# Reading a minibinder interface on a clostridial Hpt domain

The binder covered a mostly helical face of an Hpt domain-containing protein from Clostridium, a surface where hydrophobic side chains lay among polar and charged ones. All structures were computed, and every effect on binding came from calculation, not experiment.

Target: MTNTIKYNLLNWGCDVETALNRFLNDETLYLECLKMLIDDETFEKLGESIRNNDISLAFDCSHTLKGVISNLEITPMLKIVIEILEPLRRGESQGLSNKYDLLIDSRDILKRIVYSK

Starting binder, 73 residues: MSEIREVRFRYVNDDGNTYEFVLVASSDSSSEEDLWDRAKEELRGNSSDPEIDPDDDSFRFFLLLLVRYLLRR

Two parts of the binder made most of the contacts. Its first strand ran beside target residues N21 to L24 and also reached target N71. Its second helix lay across the target's helices, meeting L29, C33, M36, V68 and their neighbours. Each variant was made from the running best, initially this starting design, and all changes refer to binder positions.

## 1. D14Q/L65R

For D14Q/L65R, the predicted outcome was a loss of affinity. Binder D14, in a loop, had formed a salt bridge with target K66, whereas the neutral glutamine found no steady partner. Binder L65, in the second helix, had rested on target L29, E32, C33 and M36. The arginine instead paired with target D40, hydrogen-bonded to T42 and touched V68. The pose shifted, and binder Y11 and V12 lost their hold on target N71. The new polar contacts apparently did not repay these losses, although neither change could be blamed alone.

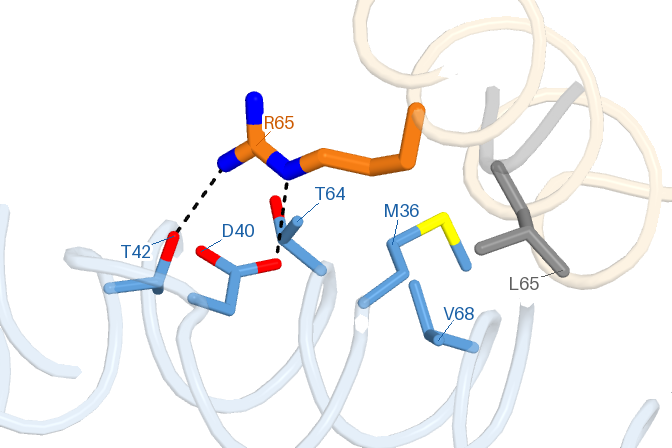
L65R near target M36, D40, T42 and V68, with the old binder laid onto the new pose, the old side chain gray, the new one orange and target residues blue. These views use one predicted model apiece and draw its polar contacts as dashes; the text goes by what most predictions agree on, which may be fewer bonds.

## 2. D14S

Judged against the running best, D14S conferred greatly diminished predicted binding. The model could no longer place the binder with confidence. Serine is short and uncharged, so it cannot reproduce the aspartate's salt bridge to target K66. This single change suggested that the charge pair helped to anchor the loop.

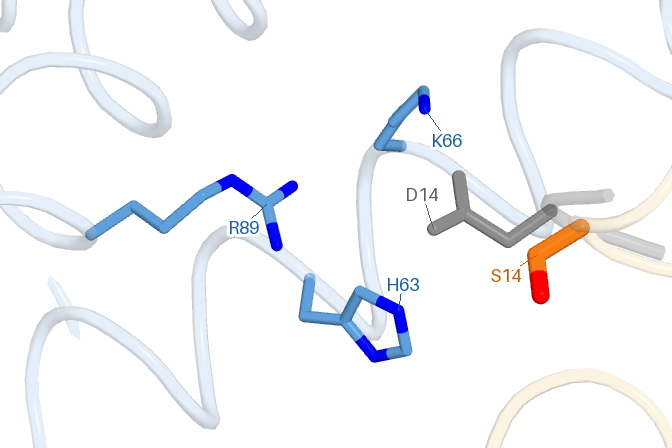
D14S with target H63, K66 and R89.

## 3. F61M/L65R

Predicted affinity for the F61M/L65R variant went down, and no reliable pose emerged. Binder F61, in the second helix, had spread over target C33, M36, L37, D40 and V68, next to the patch covered by binder L65. Exchanging a rigid ring for a flexible chain while bringing a charge onto a largely nonpolar surface probably weakened this packing, but the two effects were not separated.

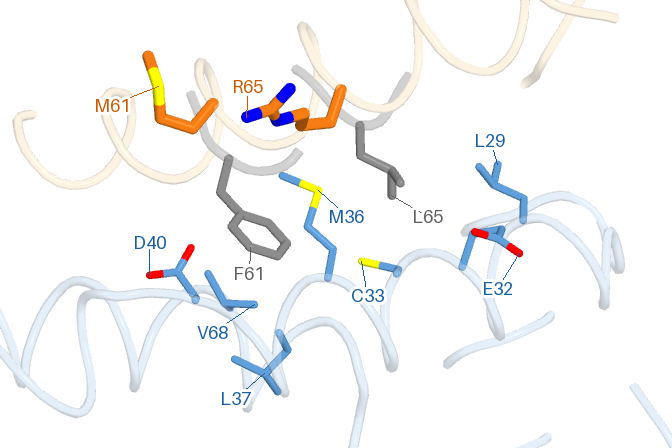
F61M/L65R laid onto the earlier design's pose, near target L29, E32, C33, M36, L37 and V68.

## 4. V7W

The V7W change was predicted to be strongly affinity-reducing. Binder V7, on the first strand, had touched target L29, and with tryptophan the docking became uncertain. Both residues are hydrophobic, so size was a plausible cause: the large indole may not have fitted where the compact valine did.

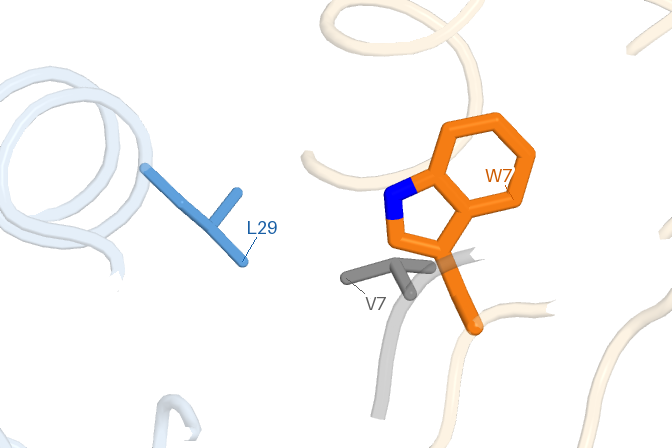
V7W with target L29.

## 5. F61N

Consider F61N, which greatly worsened modelled binding and left no dependable pose. Asparagine is small and polar, a poor substitute for a phenyl ring lying against target C33, M36, L37 and V68. Because the change was made alone, it gave direct support to the idea that this patch needed a substantial nonpolar side chain.

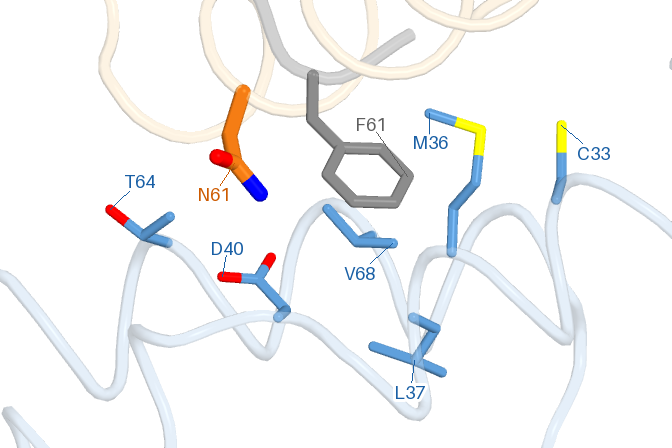
F61N with target C33, M36, L37, D40 and V68.

## 6. F9M/D14A

For F9M/D14A, the predicted outcome was a large loss of affinity, with no trustworthy placement of the binder. Binder F9, on the first strand, had nestled against target R22, F23 and N71, and methionine lacks its flat aromatic face. Alanine at binder position 14 could not pair with target K66. Since D14S alone had been similarly damaging, the result said little about F9M itself.

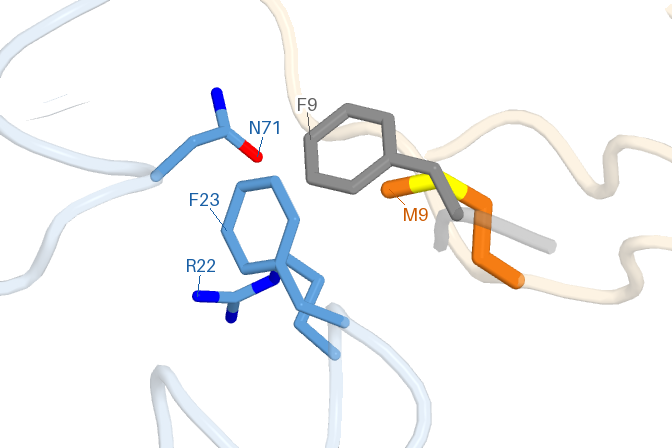
F9M with target R22, F23 and N71.

## 7. S58Y

Judged against the running best, S58Y conferred diminished predicted binding. Binder S58, in the second helix, had sat against target T64 and G67. Tyrosine kept G67, reached target H63 and hydrogen-bonded to target S70, but binder F62 lost contact with target C33 and L72. A glycine lets an opposing helix come close, and the bulky ring may have disturbed that approach at the expense of packing one turn away.

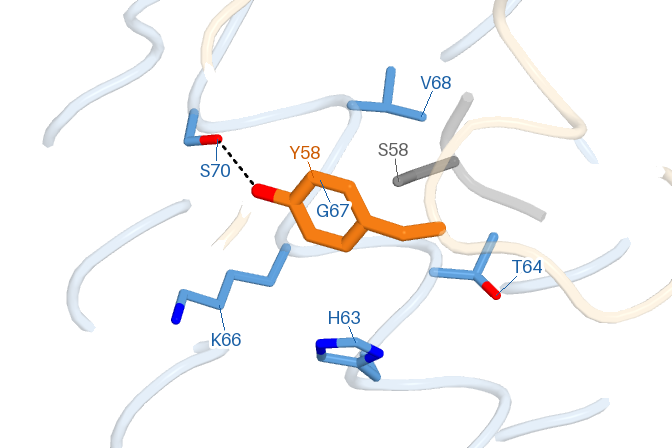
S58Y with target H63, T64, G67 and S70.

## 8. D57P

Predicted affinity for the D57P variant went up. Aspartate and proline both touched target T64, so the contacts did not explain the gain. Proline restricts the backbone and often suits the beginning of a helix, so it may have steadied the binder's second helix. Removing a charge from a packing position may also have helped. D57P was carried forward as the running best.

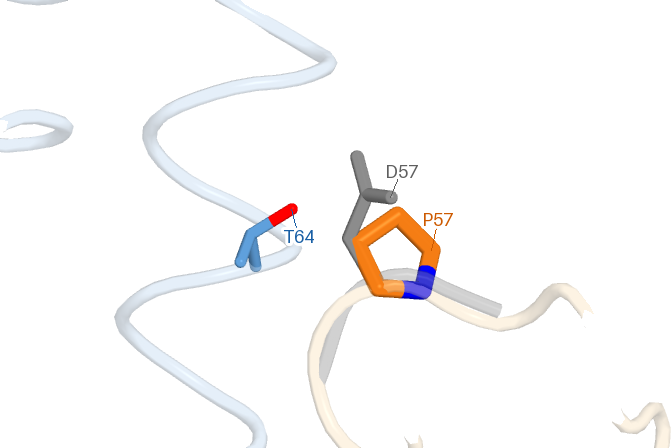
D57P with target T64.

## 9. Y69F/R73Q

The Y69F/R73Q pair was predicted to be roughly affinity-neutral. In the running best, binder Y69, late in the second helix, hydrogen-bonded to target D26 and lay against T28 and L29. Phenylalanine gave up the hydrogen bond, kept the packing and added target E32. The binder's terminal R73 had only grazed target T28, and glutamine made no lasting contact. Neither the hydroxyl nor the terminal charge seemed essential, and the pair was not kept.

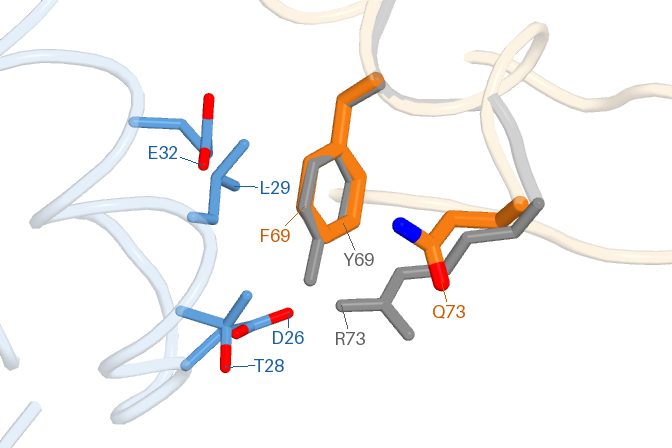
Y69F/R73Q with target D26, T28, L29 and E32.

## 10. R10D/L65M

Consider R10D/L65M, which made modelled binding much worse. Binder R10, on the first strand, had hydrogen-bonded to target N21 and leaned on R22 and L24. Aspartate retained the contact with R22, including a backbone-to-backbone hydrogen bond, but lost N21 and L24. Methionine at binder position 65 held target C33 and M36 but not L29 or E32. Binder F61 and F62 also lost some hydrophobic contacts. Packing thus thinned along both strand and helix, and either change could have been responsible.

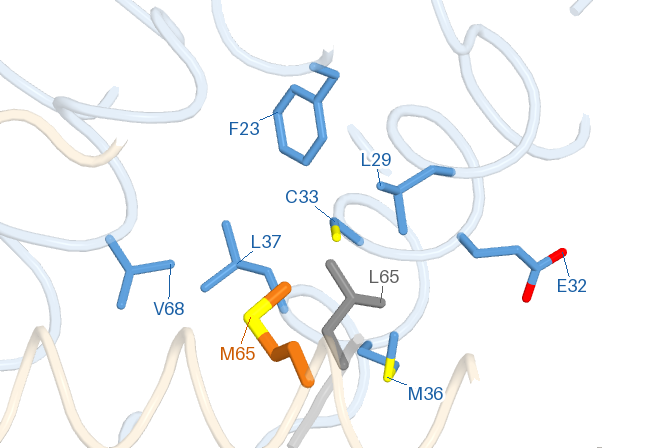
L65M with target L29, E32, C33 and M36.

## 11. R10K/L65V

For R10K/L65V, the predicted outcome was little change in affinity. Lysine, like aspartate, lost the hydrogen bond to target N21, but its long chain still covered R22 and L24. Valine kept target E32, C33 and M36 while losing L29. Comparison with the previous variant suggested that length or positive charge at binder position 10 mattered more than the N21 bond, though position 65 differed too. The running best remained the D57P design.

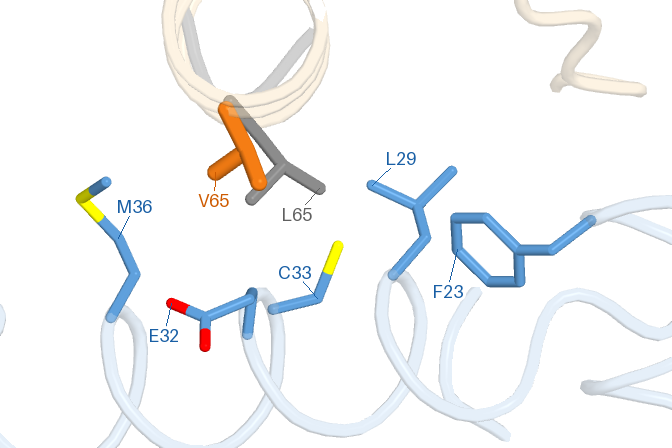
L65V with target L29, E32, C33 and M36.

## 12. Y11F

Judged against the running best, Y11F conferred weaker predicted binding. On the binder's first strand, both rings rested on target N71, and the only contact lost was between neighbouring binder R10 and target L24. Removing the hydroxyl may have subtly repositioned the strand, but the contacts offered no firm explanation.

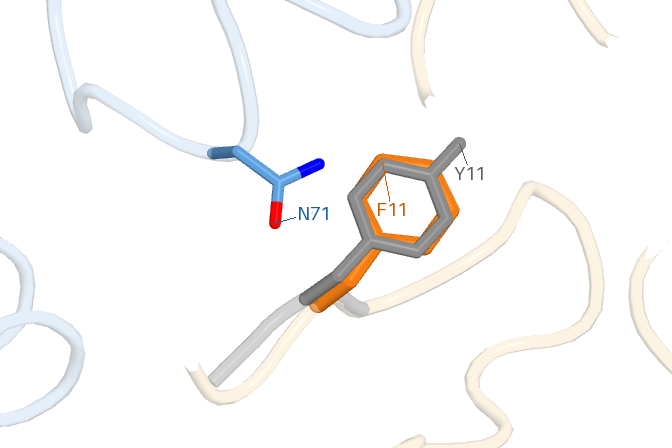
Y11F with target N71.

## 13. S58A/L65F

Predicted affinity for the S58A/L65F variant rose. Alanine sat on target G67 as serine had, and phenylalanine met the same target residues as leucine: L29, E32, C33 and M36. Elsewhere, binder F61 lost target C33, F62 lost F23, and Y69 lost its hydrogen bond to D26. The gain therefore did not come from new partners. Alanine favors helices and stays small, while a phenyl ring could cover its patch more fully, so either might have contributed. Both joined D57P in the running best.

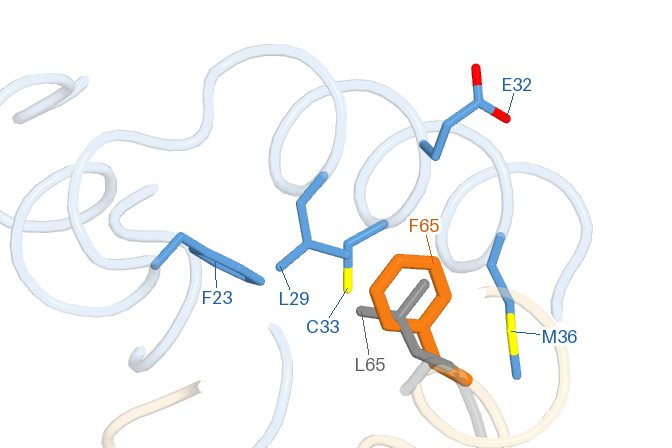
L65F with target F23, L29, E32, C33 and M36.

## 14. F62L/Y69F

The F62L/Y69F pair was predicted to be strongly affinity-reducing. Binder F62, in the second helix, had reached target C33, V68, N71 and L72, whereas leucine touched only N71. Phenylalanine at binder position 69 kept target L29 and E32 and added T28. Y69F had appeared earlier in a neutral pair, which made the lost ring at position 62 the likelier cause, though it was never tested alone.

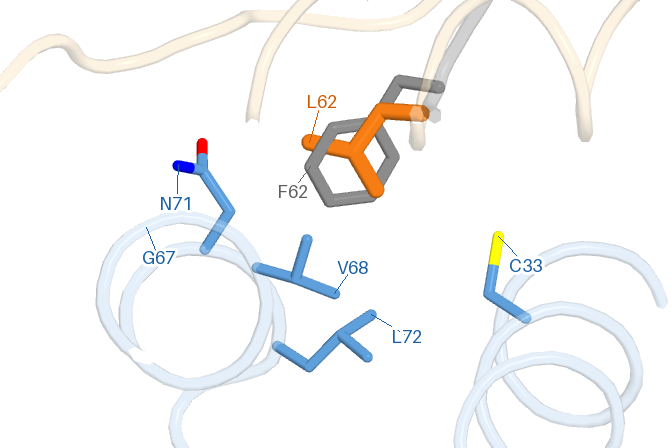
F62L with target C33, V68, N71 and L72.

## 15. N17K/F61L

Consider N17K/F61L, which worsened modelled binding. Binder position 17, on the second strand, had no stable target contact with either side chain. Leucine at position 61 kept target D40 and V68 and gained T64, but let go of M36 and L37. Binder L64 also lost target M36, and F65 lost L29 and E32, despite a few gains elsewhere. Together with the methionine and asparagine variants, this suggested that position 61 needed the breadth of a ring as well as hydrophobicity.

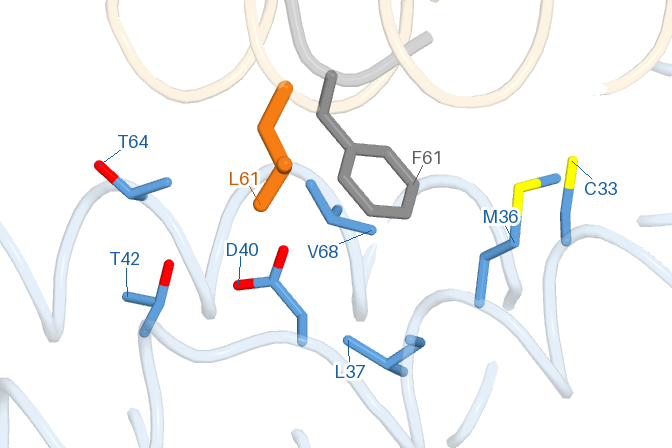
F61L with target M36, L37, D40, T64 and V68.

## 16. R8M/R10E

For R8M/R10E, the predicted outcome was a large loss of affinity, and the pose could not be settled. Both arginines on the binder's first strand had touched target L24, and R10 had also engaged target N21 and R22. An acid beside target R22 might have looked attractive, yet both variants with an acidic residue at position 10 fared badly. Each carried a second change, so the case against negative charge remained an inference.

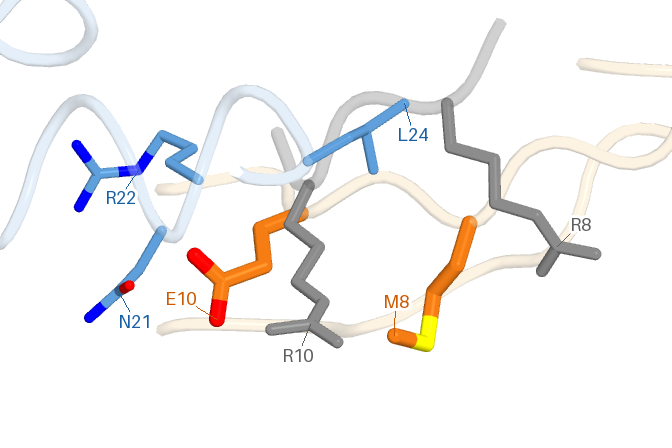
R8M/R10E with target N21, R22 and L24.

## 17. Y11F/K40L

Judged against the running best, Y11F/K40L conferred improved predicted binding. Phenylalanine again rested on target N71. Binder position 40, in the first helix, made no steady target contact as lysine or leucine, and binder R72 lost a salt bridge to target E32. These contacts did not account for the gain. Leucine may have stabilized the binder's own fold. Alternatively, Y11F, unfavorable on its own earlier, may have behaved differently alongside S58A/L65F. Both changes were kept.

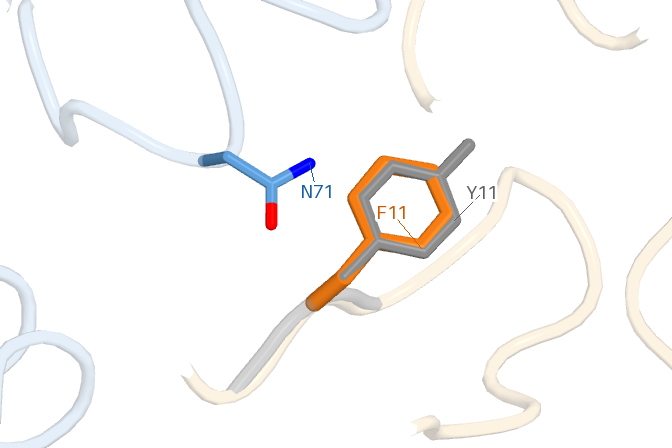
Y11F with target N71.

## What the predictions favored on this target

The last variant was the best overall. It carried Y11F/K40L/D57P/S58A/L65F, had a confidently modelled interface, and was predicted to bind far better than the starting design.

Final binder: MSEIREVRFRFVNDDGNTYEFVLVASSDSSSEEDLWDRALEELRGNSSDPEIDPDDPAFRFFLLFLVRYLLRR

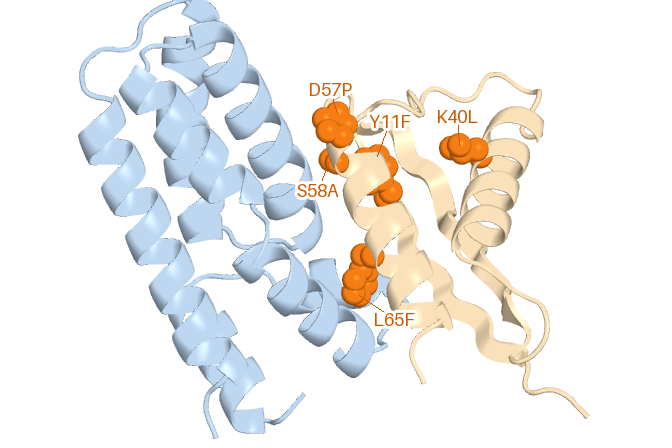
The whole final complex, with the target pale blue, the binder pale orange and side chains that differ from the start shown as orange spheres.

The predictions favored a helix presenting broad nonpolar side chains. Binder F61 covered target M36, L37 and V68, and binder F62 reached C33, V68 and L72. Binder position 65, over target L29 to M36, accepted leucine, valine or phenylalanine, with phenylalanine in the best design. Beside these, the models preferred proline at binder position 57 and a small residue at 58, opposite target G67.

Along the strand, the best design kept a ring at binder position 9 against target F23, a long basic residue at 10 over target R22 and L24, and a ring at 11 against target N71. Backbone hydrogen bonds ran from binder R10 to target R22 and from binder V12 to target N71. In the following loop, the predictions favored aspartate at binder position 14, paired with target K66.

They disfavored large aromatics at binder positions 7 and 58, asparagine at 61 and loss of the charge at 14. On the weaker evidence of paired changes, they also argued against aliphatic replacements at 61 or 62, arginine at 65 and an acid at 10.